Researcher: The binder covers a patch of strands and loops on the anaerobic ribonucleoside-triphosphate reductase-activating protein from Straboviridae, largely near its N terminus.

The target sequence is MNFDRIYNMDVVNGKGIRVVLFVTGCNHKCDGCYNKSTWNPRNGKPYTEETENELIRLLSNPHVDGLTLTGGDPFYRTNHPVLLKLLQRVRNELPGKNVWVWTGYTLEALQSDTERCKLLPFIDVLIDGKYEKIYRLRNRFAVRTISD

The starting design, a helical minibinder, is ESLVEKVKRVSVKELEEALEEYKKTKDKEAAELIEKLYKKMSIEEIKELFILLAEGVYDEEALREFEEAMRKKGFSENEQYLFARILRELFIDN

Modeller: All structures here are computed, and every verdict on binding is a prediction from a modelled interface, not a measurement.

Researcher: The first step puts aspartate in place of the binder's Glu29 and valine in place of Tyr58. Glu29 hydrogen-bonds to target His63, and Tyr58 makes a backbone hydrogen bond to target Tyr7.

Modeller: Predicted affinity is about the same, so the start remains the running best. Both bonds disappear, suggesting neither is essential, though binder Phe66 now meets target Met9 and may compensate.

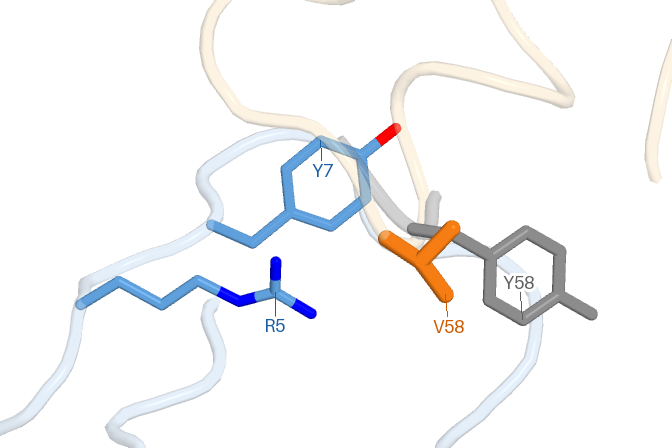
Valine in place of Tyr58 near target Arg5 and Tyr7, with the old side chain gray, the new one orange and target residues blue. Only one of the repeated predictions is pictured each time, with dashes for its possible hydrogen bonds; a bond that most other predictions lack is treated as absent in the text.

Researcher: What about glutamine in place of Val57, which rests on target Val12, and serine in place of Asp59, which has a backbone hydrogen bond to target Tyr7?

Modeller: The design is predicted to bind far more tightly, and both mutations carry forward. Ser59 keeps that bond. Gln57 lies along target Asp10, Val11 and Val12 and hydrogen-bonds to the backbone of Met9 and Val11. Its amide plausibly satisfies loop groups that valine cannot, but neither mutation is tested alone.

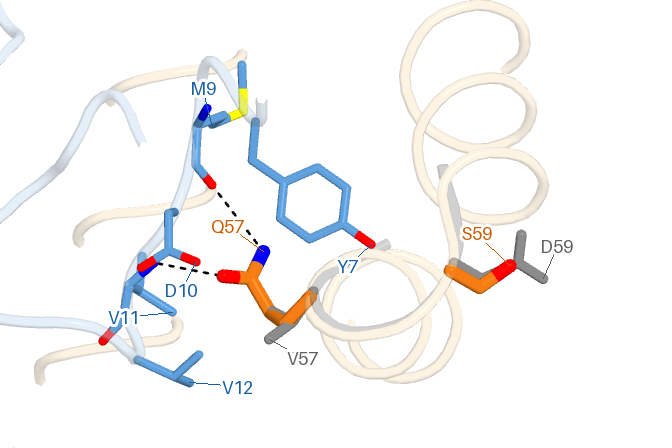
Glutamine in place of Val57 and serine in place of Asp59, with target Tyr7 and Met9 through Val12.

Researcher: And isoleucine in place of Ala84, which touches target Met9, with tyrosine in place of Leu87, which grazes target Val11?

Modeller: Together they are expected to reduce affinity sharply. Ile84 adds target Ile17 and Tyr87 settles on Val11, but binder Ser59, Arg64 and Glu67 lose hydrogen bonds to target Tyr7 and Asn8. The extra bulk may shift the binder.

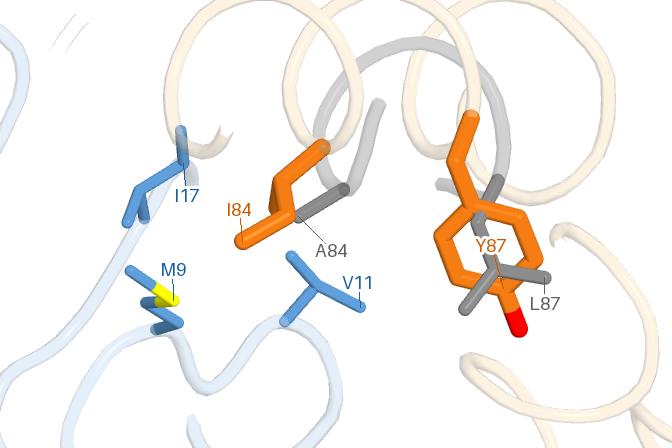
Isoleucine in place of Ala84 and tyrosine in place of Leu87, with target Met9, Val11 and Ile17.

Researcher: Binder Arg88 hydrogen-bonds to the target backbone at Val11, Gly14 and Gly16, and touches Lys15. What does lysine in its place do?

Modeller: That design is more likely to bind, by the model, and becomes the running best. Lys88 keeps those bonds while leaving Lys15. Its compact charged tip may fit the loop's carbonyls better, though the contacts alone don't explain the gain.

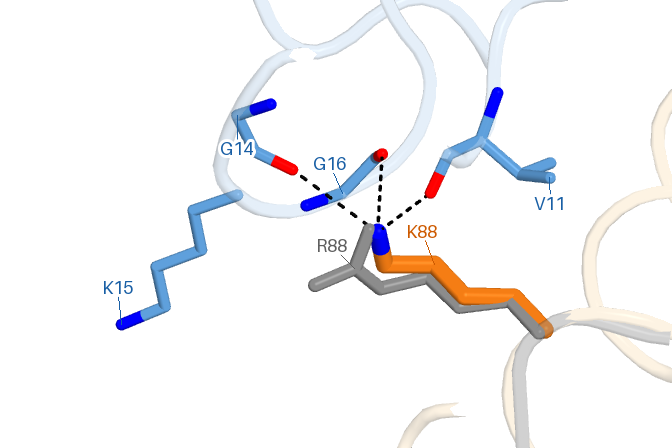
Lysine in place of Arg88, with target Val11, Gly14, Lys15 and Gly16.

Researcher: Next is tryptophan in place of Tyr81, which nestles among target Asn8, Met9, Ile17, Asn61, His63 and Val64 and hydrogen-bonds to the Asn8 backbone.

Modeller: Predicted binding is much weaker. Tryptophan touches the same residues but loses the bond, so this pocket probably values tyrosine's hydroxyl and exact shape.

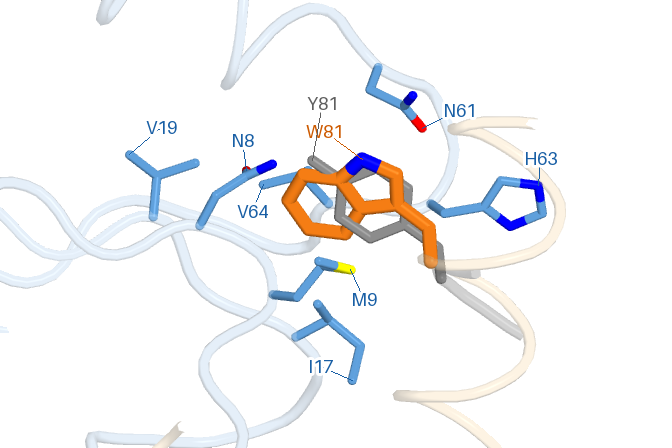
Tryptophan in place of Tyr81, with target Asn8, Met9, Ile17, Val19, Asn61, His63 and Val64.

Researcher: And serine in place of that same Tyr81?

Modeller: This is expected to reduce affinity, though less severely. Ser81 hydrogen-bonds to target Asn61 but gives up the ring's packing and the Asn8 bond. A small hydroxyl side chain apparently cannot stand in for tyrosine, which stays.

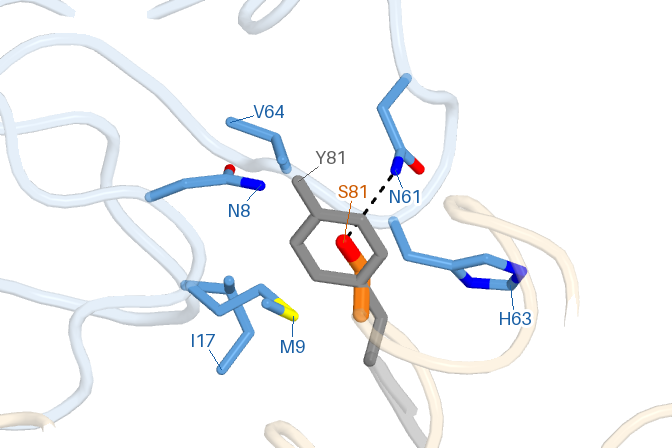
Serine in place of Tyr81, with target Asn8, Met9, Ile17, Asn61, His63 and Val64.

Researcher: How does threonine fare in place of Ile92, which leans on target Val11?

Modeller: Expected affinity hardly moves, and isoleucine stays. Thr92 only brushes Val11, so that contact seems peripheral.

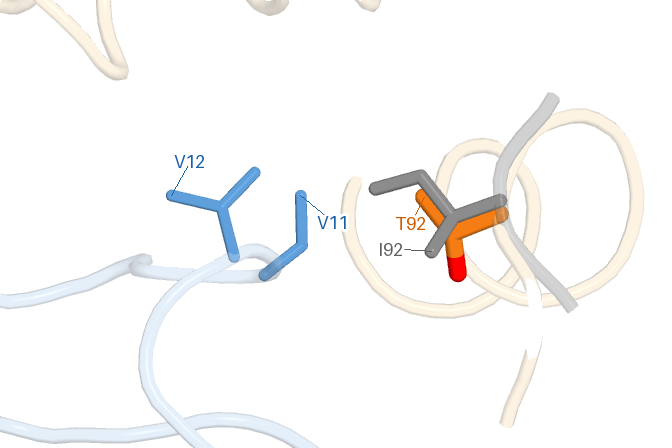
Threonine in place of Ile92, with target Val11 and Val12.

Researcher: What of tyrosine in place of Leu3, which just reaches target Val11 and Val12?

Modeller: The model makes it less likely to bind. Tyr3 does sit against Val12, so the contacts leave the loss unexplained.

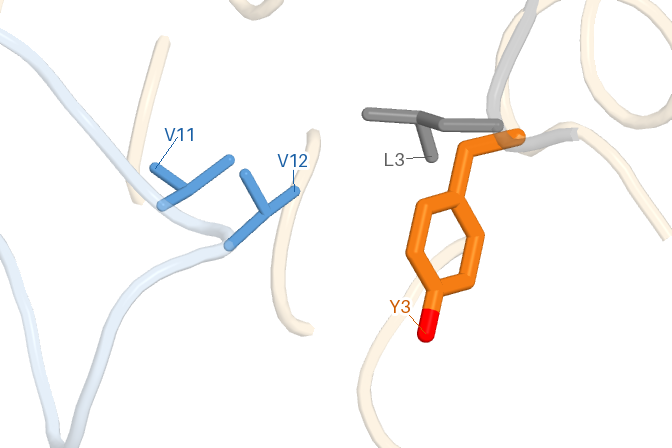
Tyrosine in place of Leu3, with target Val11 and Val12.

Researcher: Now take leucine in place of Gly56, which skims target Tyr7, with isoleucine in place of Ala84, beside target Met9.

Modeller: The design is far less likely to bind, by the model, which cannot place it reliably on the target. Crowding is possible. Both designs containing Ile84 fare badly, but each has another mutation, so the cause remains open.

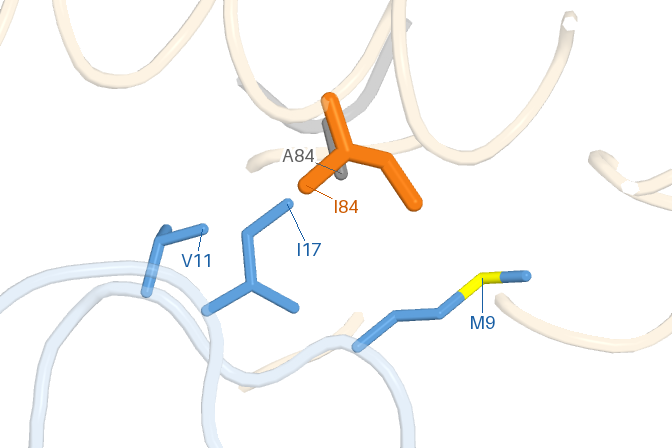
Isoleucine in place of Ala84, with target Met9, Val11 and Ile17.

Researcher: Binder Asn78 hydrogen-bonds to target Asn61 and touches His63. What happens with tyrosine in its place?

Modeller: Predicted affinity falls steeply. Tyr78 still meets His63 but lacks the bond, and binder Leu82 loses its own His63 contact. The ring may be too large here.

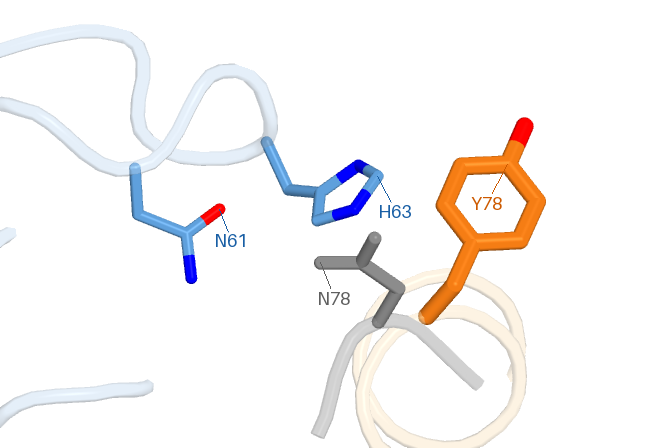
Tyrosine in place of Asn78, with target Asn61 and His63.

Researcher: And aspartate in place of the binder's Leu63, which lightly contacts target Tyr7, Asn8 and Met9?

Modeller: It is expected to enhance affinity greatly, giving a new running best. Asp63 lies against Tyr7, binder Gly56 and Gln57 gain backbone hydrogen bonds to target Arg5, and Gln57 also bonds to Tyr7. The short polar side chain may let the binder settle onto that strand, outweighing the loss of Asn78's bond to target Asn61.

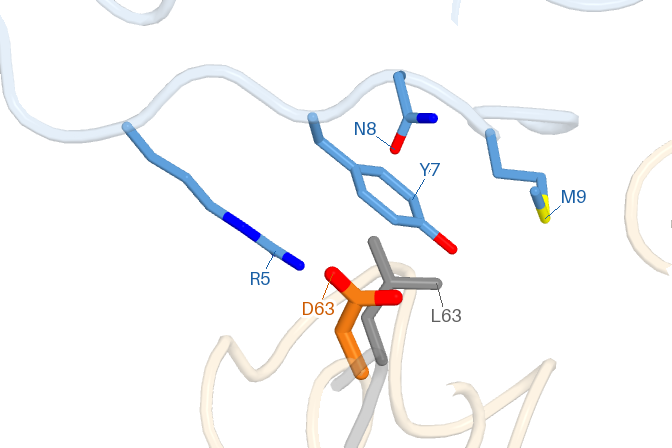
Aspartate in place of Leu63, with target Arg5, Tyr7, Asn8 and Met9.

Researcher: What about methionine in place of that Asp63, now against target Tyr7?

Modeller: It is predicted to bind more weakly. Met63 only grazes target Asn8 and Met9, and the newly gained bonds to Arg5 and Tyr7 vanish. Like leucine, this larger hydrophobic side chain seems to hinder the approach to the strand.

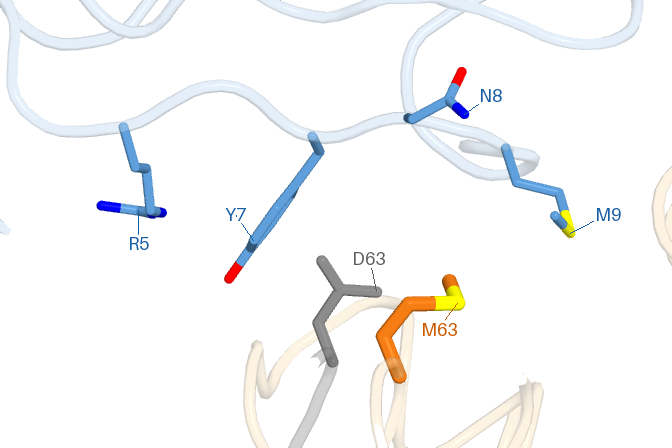
Methionine in place of Asp63, with target Arg5, Tyr7, Asn8 and Met9.

Researcher: Binder Glu77 now has only faint contact with target Asn8, Met9 and Asn61. Does lysine in its place matter?

Modeller: Predicted binding is essentially unchanged, so glutamate stays. Lys77 remains on the fringe, where charge apparently counts for little.

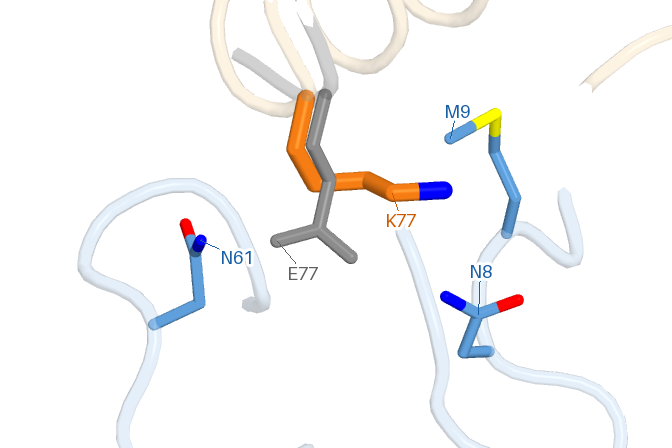
Lysine in place of Glu77, with target Asn8, Met9 and Asn61.

Researcher: Consider methionine in place of Leu3, at the edge of target Val11 and Val12, with tryptophan in place of Glu60, which touches target Arg5 and forms a salt bridge with Lys45.

Modeller: The pair is expected to reduce affinity greatly. Met3 scarcely reaches Val12. Trp60 still touches Arg5, but the salt bridge and the backbone bonds to Arg5 go. Losing an acid beside two basic residues is a plausible cause, though the mutations aren't separated.

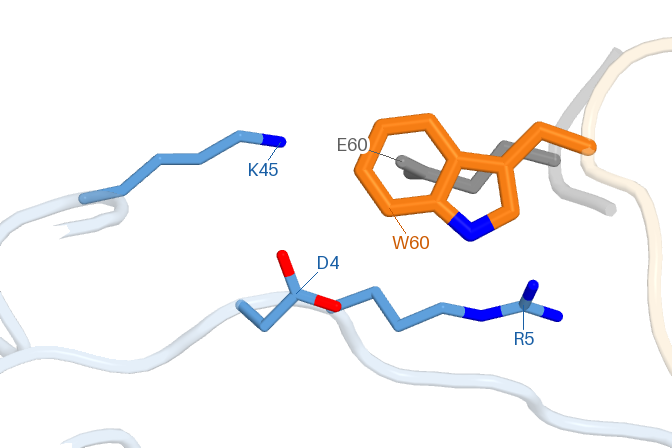
Tryptophan in place of Glu60, with target Asp4, Arg5 and Lys45.

Researcher: And tyrosine in place of Glu77, on that fringe near target Asn8 and Asn61?

Modeller: The design is about as likely to bind, by the model, and the running best stands. Tyr77 finds no lasting partner, again suggesting a tolerant position.

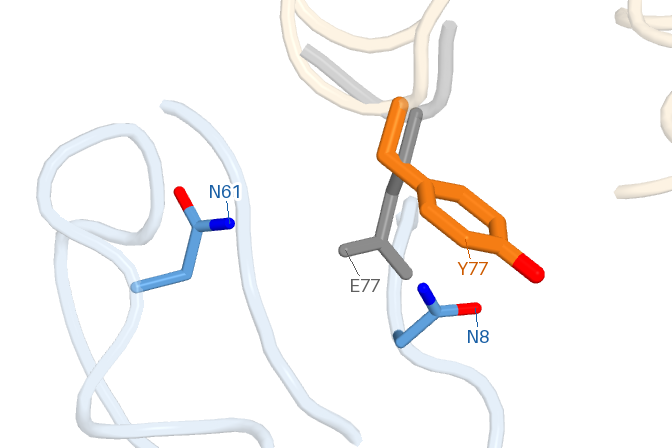
Tyrosine in place of Glu77, with target Asn8 and Asn61.

Researcher: How about tyrosine in place of Leu53, which brushes target Tyr7 and Met9?

Modeller: It is predicted to bind far more weakly. Tyr53 hydrogen-bonds to the Met9 backbone and touches Val11, but binder Asn78, Ala84 and Lys88 lose their respective holds on target His63, Met9 and Gly16. The ring may wedge their helix away.

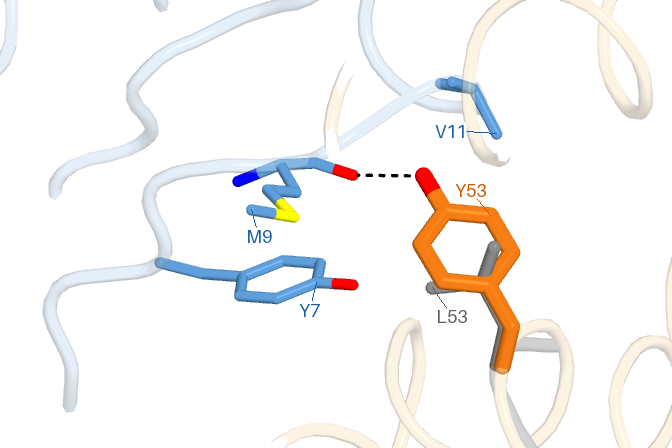
Tyrosine in place of Leu53, with target Tyr7, Met9 and Val11.

Researcher: Which design is best overall?

Modeller: The one carrying Gln57, Ser59, Asp63 and Lys88. It has a confidently modelled interface and is predicted to bind far more tightly than the start.

Its sequence is ESLVEKVKRVSVKELEEALEEYKKTKDKEAAELIEKLYKKMSIEEIKELFILLAEGQYSEEADREFEEAMRKKGFSENEQYLFARILKELFIDN

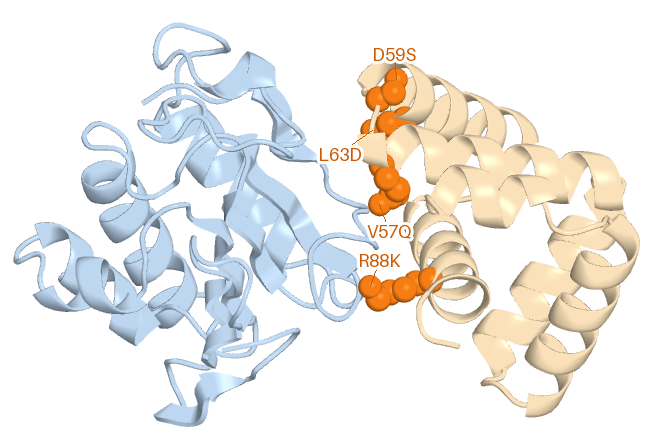
The whole final complex, with the target pale blue, the binder pale orange and side chains that differ from the start as orange spheres.

Researcher: So what does this target want from a binder?

Modeller: The predictions favor hydrogen bonds to its backbone around a snug aromatic anchor. Binder Tyr81 fills the pocket by target Met9, Ile17 and His63 while bonding to Asn8. Glutamine at binder position 57 and lysine at 88 hold the target loop around Val11, and binder Arg85 pairs with target Asp65. A short acid at binder position 63 appears to let Gly56 and Gln57 reach target Arg5, while binder Glu60 pairs with target Lys45.

They disfavor larger hydrophobic residues at binder position 63, replacing Tyr81, and tyrosine at 3, 53 or 78. Added bulk at 56, 60, 84 and 87 is suspect, though seen only in paired mutations. Positions 77 and 92 tolerate the changes tried. A new contact appears to be worth little if it displaces the existing ones.